Mutations in an antibody Fv modeled against an anti-anti-sigma factor

The binder, an antibody Fv, covered a largely hydrophobic helix and the neighboring strand and loop of an anti-anti-sigma factor from Actinoplanes friuliensis, a surface bordered by charged residues. All structures were modeled, and every effect on binding was computed from them rather than measured.

Target sequence: MVRVTVSGDVDAGTAPMLDRALQQALDQGQDRLEIDLAGVTHFSCAGLVVLVQTAERCRGDFVVVRTAAAVRRLLRVLDPPPLPSASSEGVTAELRF

Starting design: VH: EVQLVESGGGLVKPGGSLKLSCTASGFTFSNYYMSWVRQTPEKRLEWVAFIDPDGSTKYYPDTVKGRFTISRDNAENTLYLQMSSLKSEDTAIYYCARVLFGLFNYWGLGTTLTVSS VL: DIQMTQSPSSLSASLGGRVTITCKASQDINNLLAWYQHKPGKGPRLLIHYAQYLRPGIPSRFSGSGSGRDYSFSISNLEPEDVATYYCLQLYRRYSFGAGTKLELK

Predicted starting complex, target first:
């Protein structure tokens, strides 16, 4: 399992860095990729694109283990469905924006 | 390969009830939000219901709220739609869809419900 | 309650040609819009997510653009397999589909 922790603003300027980090995480060939978004302070469509494209490339499980208010505000169609709480185990990559 | 297979459609009289099923394979079903979407005879697509991964939170448009119940059995990789108080405007092809960040990224082939007297 | 006005309702074009379909939302939807292809006997197929981004595995002759309330979808170098009905979907609030555009080849 690989876990990527994201903090700070995710927007058009920072999304390419997130994309590269998630691609590197996928390249480790693990059976599960976990995404922790709890530290995200701003989240735009550019971030959603990266997450969706990463999920579609993922051969194993792709799971968002924690979310943030900024992410939930963007996806209003869902009204705030909670994401599962996470246990911290396995390989972790941390990204700050 | 992701597969979603709907079943349980048929002909029902107005006021009747019917339960649709959707069997999922090729992915970890319990990780995903799931949805039902229907296509009317006029070829319009309409969202019908939405459920979170553990089945605890469910969403409906006003057109079906109180008449339709979405549910899931994660042990059986199966999504359900219980429909009651059926109306002629519920006549449609019903699709099971996997949800990814709001997007319906995989769909089944659909099952047809006809509500007619 | 977001209305999606999709135009045209149908169109006919030649092989190798280009077509453009539009969707207008009744309010700003912040690029939370997708484009779907639907063929009889099959489930819809996601082509474009979040207004302009091509789903992995979809040919680059499909494209999307727009912002705010106004969105466009184009197919270039038309092929026989592009005969289908195309729908926009807003996912900003409560899902609304456009009425669809039926594409035929001359």
């Amino acid at each position: 399992m690989v876990r990527v922790t994201v903090s700070g603003d995710v927007d058009a300027g920072t999304a390419p860095m997130l994309d590269r980090a998630l691609q590197q995480a996928l390249d480790q060939g693990q059976d599960r990729l976990e995404i922790d978004l709890a530290g995200v302070t701003h989240f735009s469509c550019a971030g959603l694109v990266v997450l969706v494209q990463t999920a579609e490339r993922c051969r194993g499980d792709f799971v968002v283990v924690r979310t943030a208010a900024a992410v939930r505000r963007l996806l209003r169609v869902l009204d705030p469905p909670p994401l599962p709480s996470a246990s911290s185990e396995g390989v972790t990559a941390e990204l700050r924006f | 390969e992701v597969q979603l297979v709907e079943s349980g459609g048929g002909l029902v009289k107005p006021g009747g009830s019917l339960k649709l099923s959707c069997t999922a394979s090729g992915f970890t079903f319990s990780n995903y939000y799931m949805s039902w979407v229907r296509q009317t005879p006029e070829k319009r697509l309409e969202w019908v219901a939405f459920i979170d991964p553990d089945g605890s939170t469910k969403y409906y448009p006003d057109t079906v709220k109180g008449r339709f119940t979405i549910s899931r059995d994660n042990a059986e990789n199966t999504l359900y739609l219980q429909m009651s108080s059926l109306k002629s405007e519920d006549t449609a092809i019903y699709y099971c869809a996997r949800v990814l960040f709001g997007l319906f990224n995989y769909w089944g082939l659909g099952t047809t419900l006809t509500v007619s007297s | 309650d977001i209305q999606m006005t999709q135009s045209p309702s149908s169109l006919s074009a030649s092989l190798g040609g280009r077509v453009t379909i539009t969707c207008k939302a009744s309010q700003d939807i912040n690029n939370l819009l997708a484009w779907y292809q639907h063929k009889p006997g099959k489930g819809p197929r996601l082509l474009i997510h979040y207004a302009q981004y091509l789903r992995p595995g979809i040919p680059s002759r499909f494209s999307g653009s727009g912002s705010g309330r106004d969105y466009s979808f184009s197919i270039s170098n038309l092929e026989p397999e592009d005969v289908a009905t195309y729908y926009c979907l807003q996912l900003y609030r409560r899902y609304s589909f456009g009425a669809g555009t039926k594409l035929e080849l001359k």

Numbering was sequential along each chain. Binder residues are marked VH or VL, and unmarked residues belong to the target. Each trial was built on and compared with the reference, the best design up to that point.

Trial 1. With serine in place of VL Arg93, in CDR-L3, the binder showed a predicted gain in affinity over the starting design. The arginine had lain near the target's Arg76, whereas serine only grazed it, probably relieving repulsion between positive charges. The mutation was carried forward.

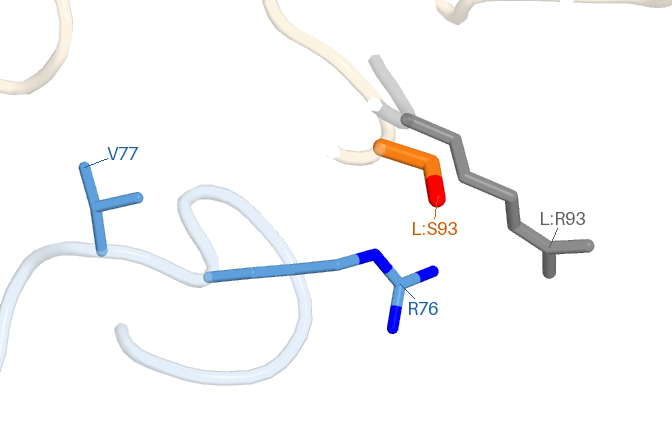
Serine in place of VL Arg93 near Arg76 and Val77, with the old side chain gray, the new one orange and target residues blue. Only one of the repeated predictions is pictured each time, with dashes for its possible hydrogen bonds; the text counts only contacts that most of the models share.

Trial 2. Arginine in place of VL Leu32, in CDR-L1, decreased predicted affinity. Leucine had rested against Cys45 and Leu74. Arginine retained Leu74 and hydrogen-bonded to its backbone but lost Cys45, while VH Tyr33 lost its contacts with Asp79. A long, charged side chain apparently suited this nonpolar patch poorly. The reference was retained.

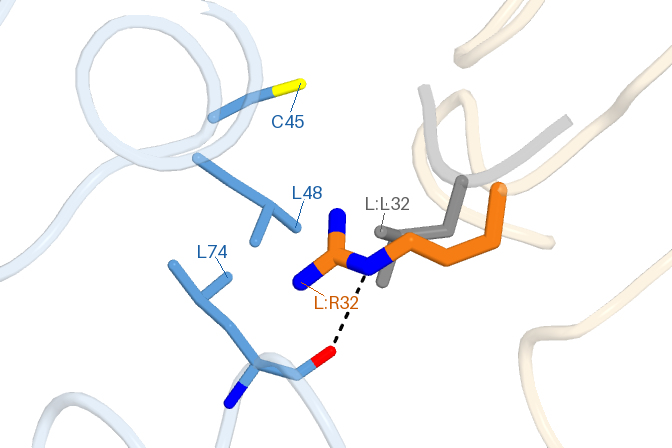
Arginine in place of VL Leu32, with Cys45, Leu48 and Leu74.

Trial 3. Applied to the reference, arginine in place of VH Asn31, in CDR-H1, was predicted to disfavor binding. Asparagine had only brushed the target's Arg32, Asp61 and Val63. Arginine formed a salt bridge with Asp61 but also approached Arg32, and that repulsion may have outweighed the gain. The mutation was dropped.

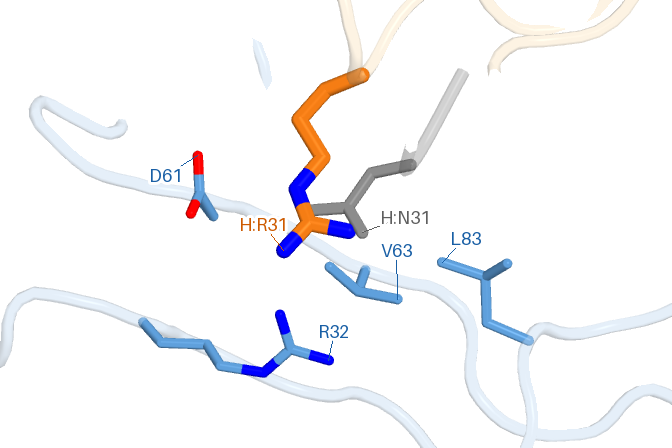
Arginine in place of VH Asn31, with the target's Arg32, Asp61, Val63 and Leu83.

Trial 4. In the variant with serine in place of VH Leu100, in CDR-H3, modeled recognition was poorer than in the reference. Leucine had covered Val52 and Ala55 on the helix, which the small, polar serine scarcely reached. The lost hydrophobic contact was the likely cost, and leucine was kept.

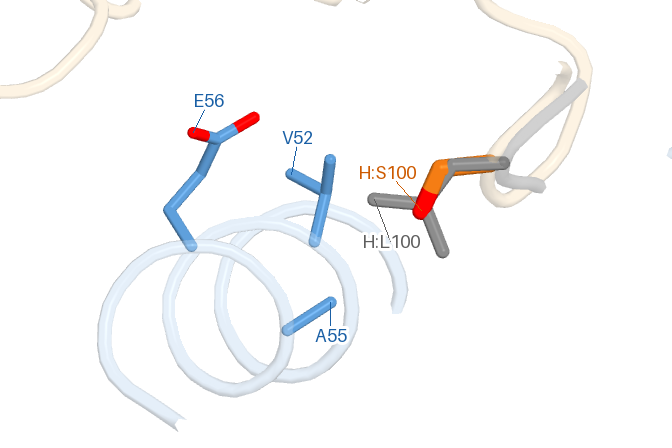
Serine in place of VH Leu100, with Val52, Ala55 and Glu56.

Trial 5. With phenylalanine in place of VL Arg55, in CDR-L2, predicted affinity rose above that of the reference. Arginine had formed a salt bridge with Glu56. The ring lay against both Glu56 and Val52, while Glu56 gained a salt bridge with VH Arg98 and a hydrogen bond with VH Tyr106. The binder thus seemed to add nonpolar contact without leaving the acid unpaired. This variant became the reference.

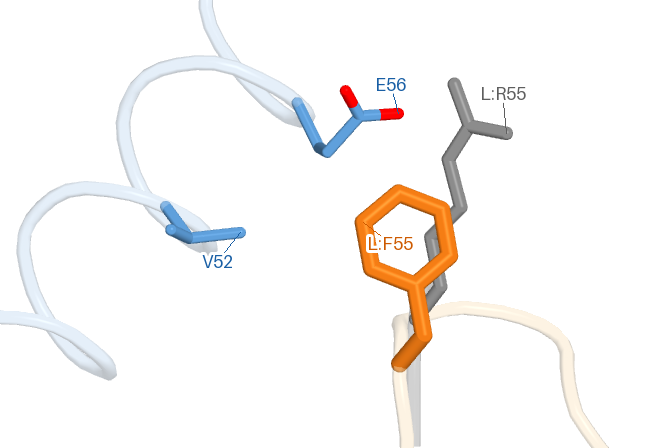
Phenylalanine in place of VL Arg55, with Val52 and Glu56.

Trial 6. Glycine in place of VL Arg94, in CDR-L3, did not appreciably alter predicted affinity. Both residues made only marginal contact with Val77, suggesting that the side chain contributed little. The reference stood.

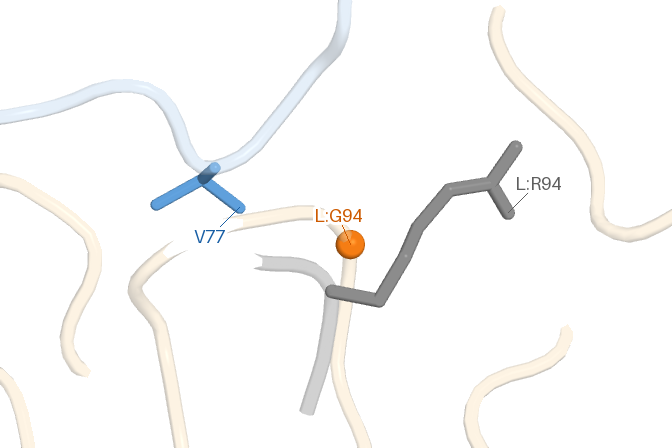
Glycine in place of VL Arg94, with Val77.

Trial 7. Isoleucine in place of VL Tyr50, in CDR-L2, disfavored binding in the model. Tyrosine had spanned Cys45, Leu48 and Val52. Isoleucine kept the first two but met Val49 instead of Val52, perhaps because it lacked the ring's reach along the helix. Tyrosine was retained.

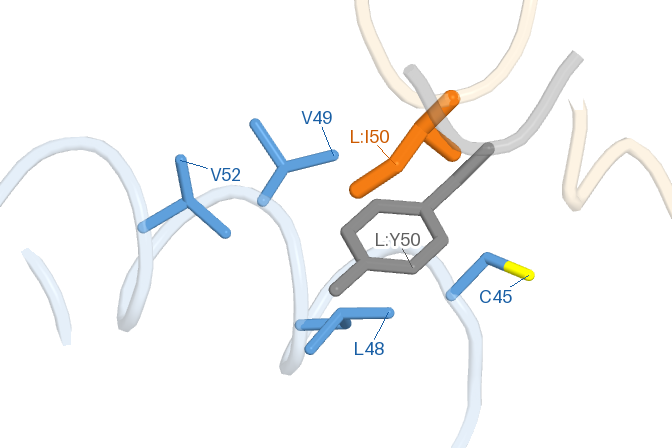
Isoleucine in place of VL Tyr50, with Cys45, Leu48, Val49 and Val52.

Trial 8. In the variant with methionine in place of VH Phe101 and phenylalanine in place of VH Leu103, both in CDR-H3, predicted recognition was far poorer. Methionine kept Leu51 and Val52 and added Leu48 and Leu78, but lost the original ring's contacts with Phe62 and Val64 on the strand. VH Phe103 met Leu48 instead of Val52, and VL Tyr50 also lost Val52. This trial could not apportion the loss, and neither mutation was kept.

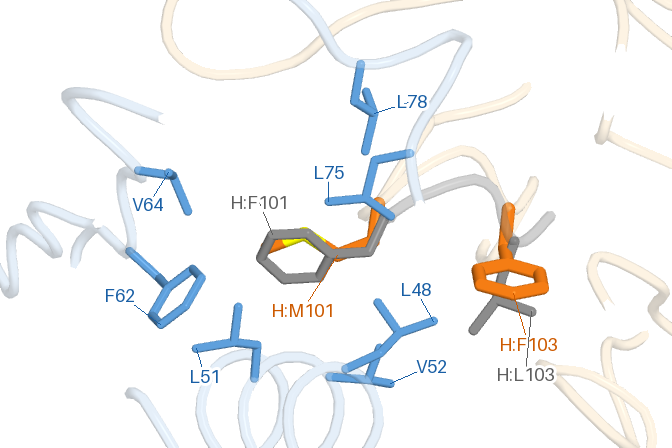
Methionine in place of VH Phe101 and phenylalanine in place of VH Leu103, with Leu48, Leu51, Val52, Phe62, Val64, Leu75 and Leu78.

Trial 9. With aspartate in place of VH Tyr106, in CDR-H3, computed affinity was roughly at parity with the reference. Tyrosine had touched and hydrogen-bonded to Glu56, whereas aspartate set a second negative charge beside it. The tolerance of this exchange suggested that the hydrogen bond mattered little. The reference was unchanged.

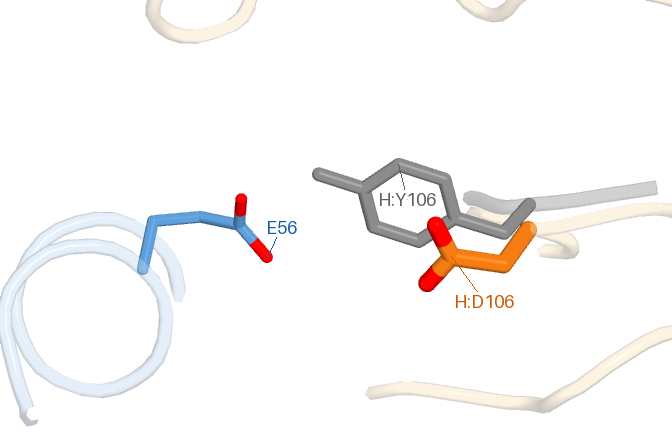
Aspartate in place of VH Tyr106, with Glu56.

Trial 10. Phenylalanine in place of VL Leu91, in CDR-L3, sharply decreased predicted affinity. Both side chains merely skimmed Val77, so the contacts did not explain the result. The mutation was discarded.

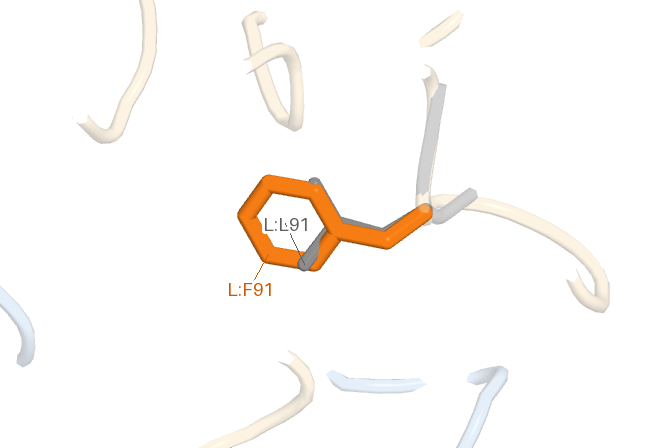
Phenylalanine in place of VL Leu91, with the old binder overlaid on the new pose and no target residue near enough to draw.

Trial 11. Applied to the reference, leucine in place of VL Tyr53, in CDR-L2, was predicted to disfavor binding strongly. Both residues lay against Val49, but elsewhere VH Leu100 lost Val52, VL Leu32 lost Leu74 and VL His49 lost Val49. Tyrosine may have helped seat the surrounding interface, and it was retained.

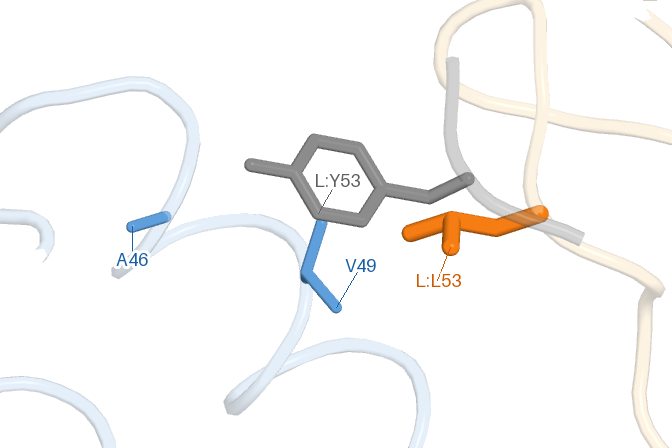
Leucine in place of VL Tyr53, with Ala46 and Val49.

Trial 12. With leucine in place of VH Thr28, in CDR-H1, and histidine in place of VL Tyr53, modeled recognition was poorer than in the reference. Threonine had touched and hydrogen-bonded to Asp61, whereas leucine, lacking a hydroxyl, hardly reached it. Histidine maintained contact with Val49, although VL Tyr50 lost Cys45. Either mutation could have been responsible, and both were dropped.

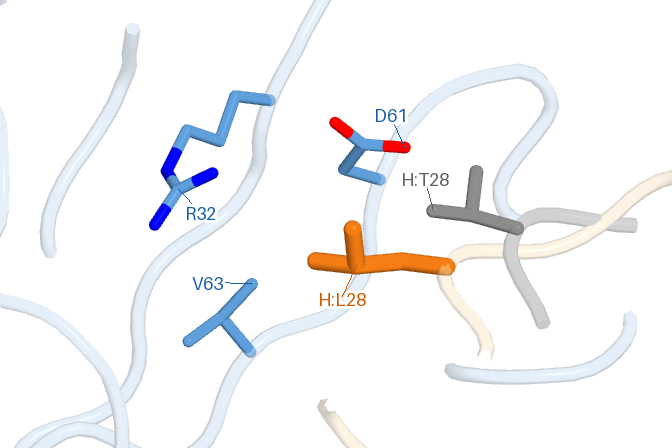
Leucine in place of VH Thr28, with the target's Arg32, Asp61 and Val63.

Trial 13. With phenylalanine in place of VL Leu32, the binder showed a large predicted loss in affinity. The ring kept leucine's contacts with Cys45 and Leu74 and added Leu48, but VL Tyr50 lost Val52. Together with trial 2, this suggested limited room for anything larger than leucine, which was kept.

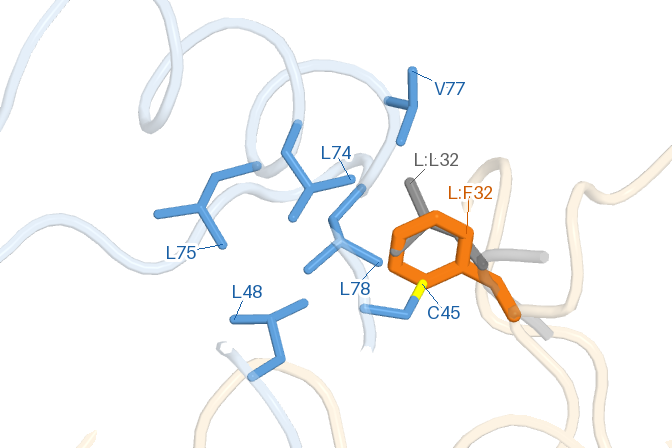
Phenylalanine in place of VL Leu32, with Cys45, Leu48, Leu74, Leu75, Val77 and Leu78.

Trial 14. On its own, phenylalanine in place of VH Leu103 greatly decreased predicted affinity. Leucine had sat against Val52, whereas the ring only grazed Leu48. VL Tyr50 lost Val52 and VL Leu32 lost Leu74, suggesting that the added bulk disturbed neighboring loops. This mutation could by itself have accounted for trial 8, and it was not kept.

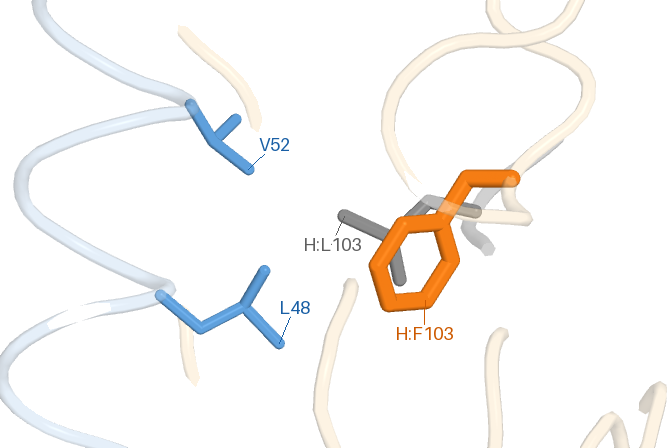
Phenylalanine in place of VH Leu103, with Leu48 and Val52.

Trial 15. Together, leucine in place of VH Asn31 and isoleucine in place of VH Tyr106 were predicted to favor binding. In the current reference, asparagine had hydrogen-bonded to Asp61; leucine instead lay against Asp61 and Val63. Isoleucine gave up tyrosine's interactions with Glu56 and made no persistent target contact. Added nonpolar contact on the strand was a plausible cause, but neither mutation was tested alone. Both were carried forward.

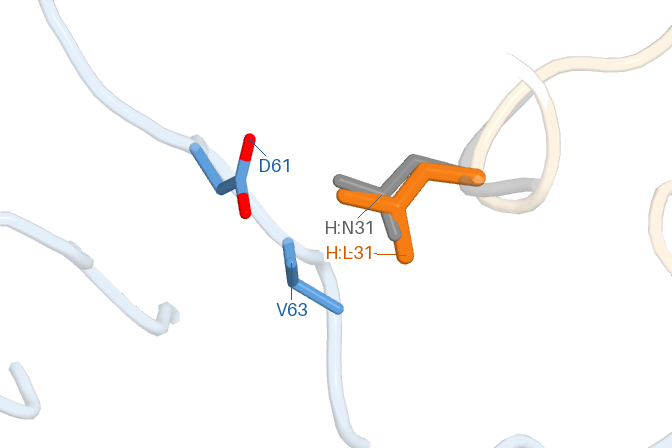
Leucine in place of VH Asn31, with Asp61 and Val63.

Trial 16. In the variant with tyrosine in place of both VH Leu100 and VH Phe101, predicted recognition was much poorer. VH Tyr100 kept Ala55 and hydrogen-bonded to the side chain and backbone of Glu56, but lost Val52. VH Tyr101 kept Leu51, Val52, Phe62 and Leu78 but lost Val64, and its hydroxyl may have been unwelcome in this hydrophobic pocket. The two effects were not separated, and the reference stood.

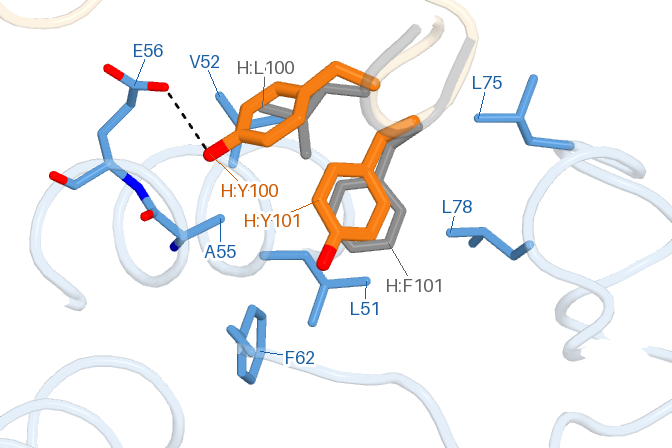
Tyrosine in place of VH Leu100 and VH Phe101, with Leu51, Val52, Ala55, Glu56, Phe62, Leu75 and Leu78.

Trial 17. With arginine in place of VL Tyr50, predicted affinity fell far below that of the reference. Tyrosine had covered Cys45, Leu48, Val49 and Val52. The variant could not be placed reliably, so its contacts were unknown, although a charge would probably suit that nonpolar face poorly. The mutation was dropped.

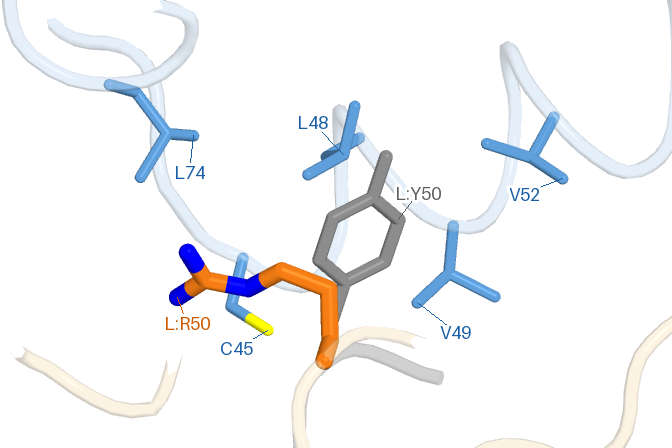
Arginine in place of VL Tyr50, with Cys45, Leu48, Val49, Val52 and Leu74.

The best design overall came from trial 15 and carried VH Leu31, VH Ile106, VL Phe55 and VL Ser93. It was predicted to bind far better than the starting design, through a confidently modeled interface.

Final design: VH: EVQLVESGGGLVKPGGSLKLSCTASGFTFSLYYMSWVRQTPEKRLEWVAFIDPDGSTKYYPDTVKGRFTISRDNAENTLYLQMSSLKSEDTAIYYCARVLFGLFNIWGLGTTLTVSS VL: DIQMTQSPSSLSASLGGRVTITCKASQDINNLLAWYQHKPGKGPRLLIHYAQYLFPGIPSRFSGSGSGRDYSFSISNLEPEDVATYYCLQLYSRYSFGAGTKLELK

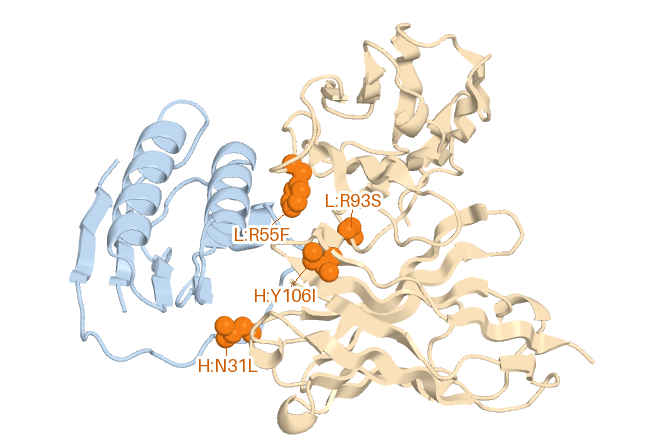
The final complex, with the target pale blue, the binder pale orange and the mutated side chains as orange spheres.

The predictions favored closely fitted hydrophobic coverage of the helix around Val52. Aromatic rings served at VL Tyr50, Tyr53 and Phe55, and leucines at VH positions 100 and 103 and VL position 32. VH Phe101 bridged helix, strand and loop, although it was never varied alone. At the border, the favored design paired VH Thr28 with Asp61, VH Leu31 with Val63, VH Arg98 and VH Asn105 with Glu56, and VL Tyr92 with Arg76, beside a small, neutral VL Ser93. VL position 94 and VH position 106 appeared tolerant. The predictions disfavored positive charge near the target's Arg32 or Arg76 or on its nonpolar face, shrinking VH Leu100, and putting phenylalanine in place of VL Leu32, VL Leu91 or VH Leu103. New hydrogen bonds or salt bridges did not by themselves ensure a predicted gain.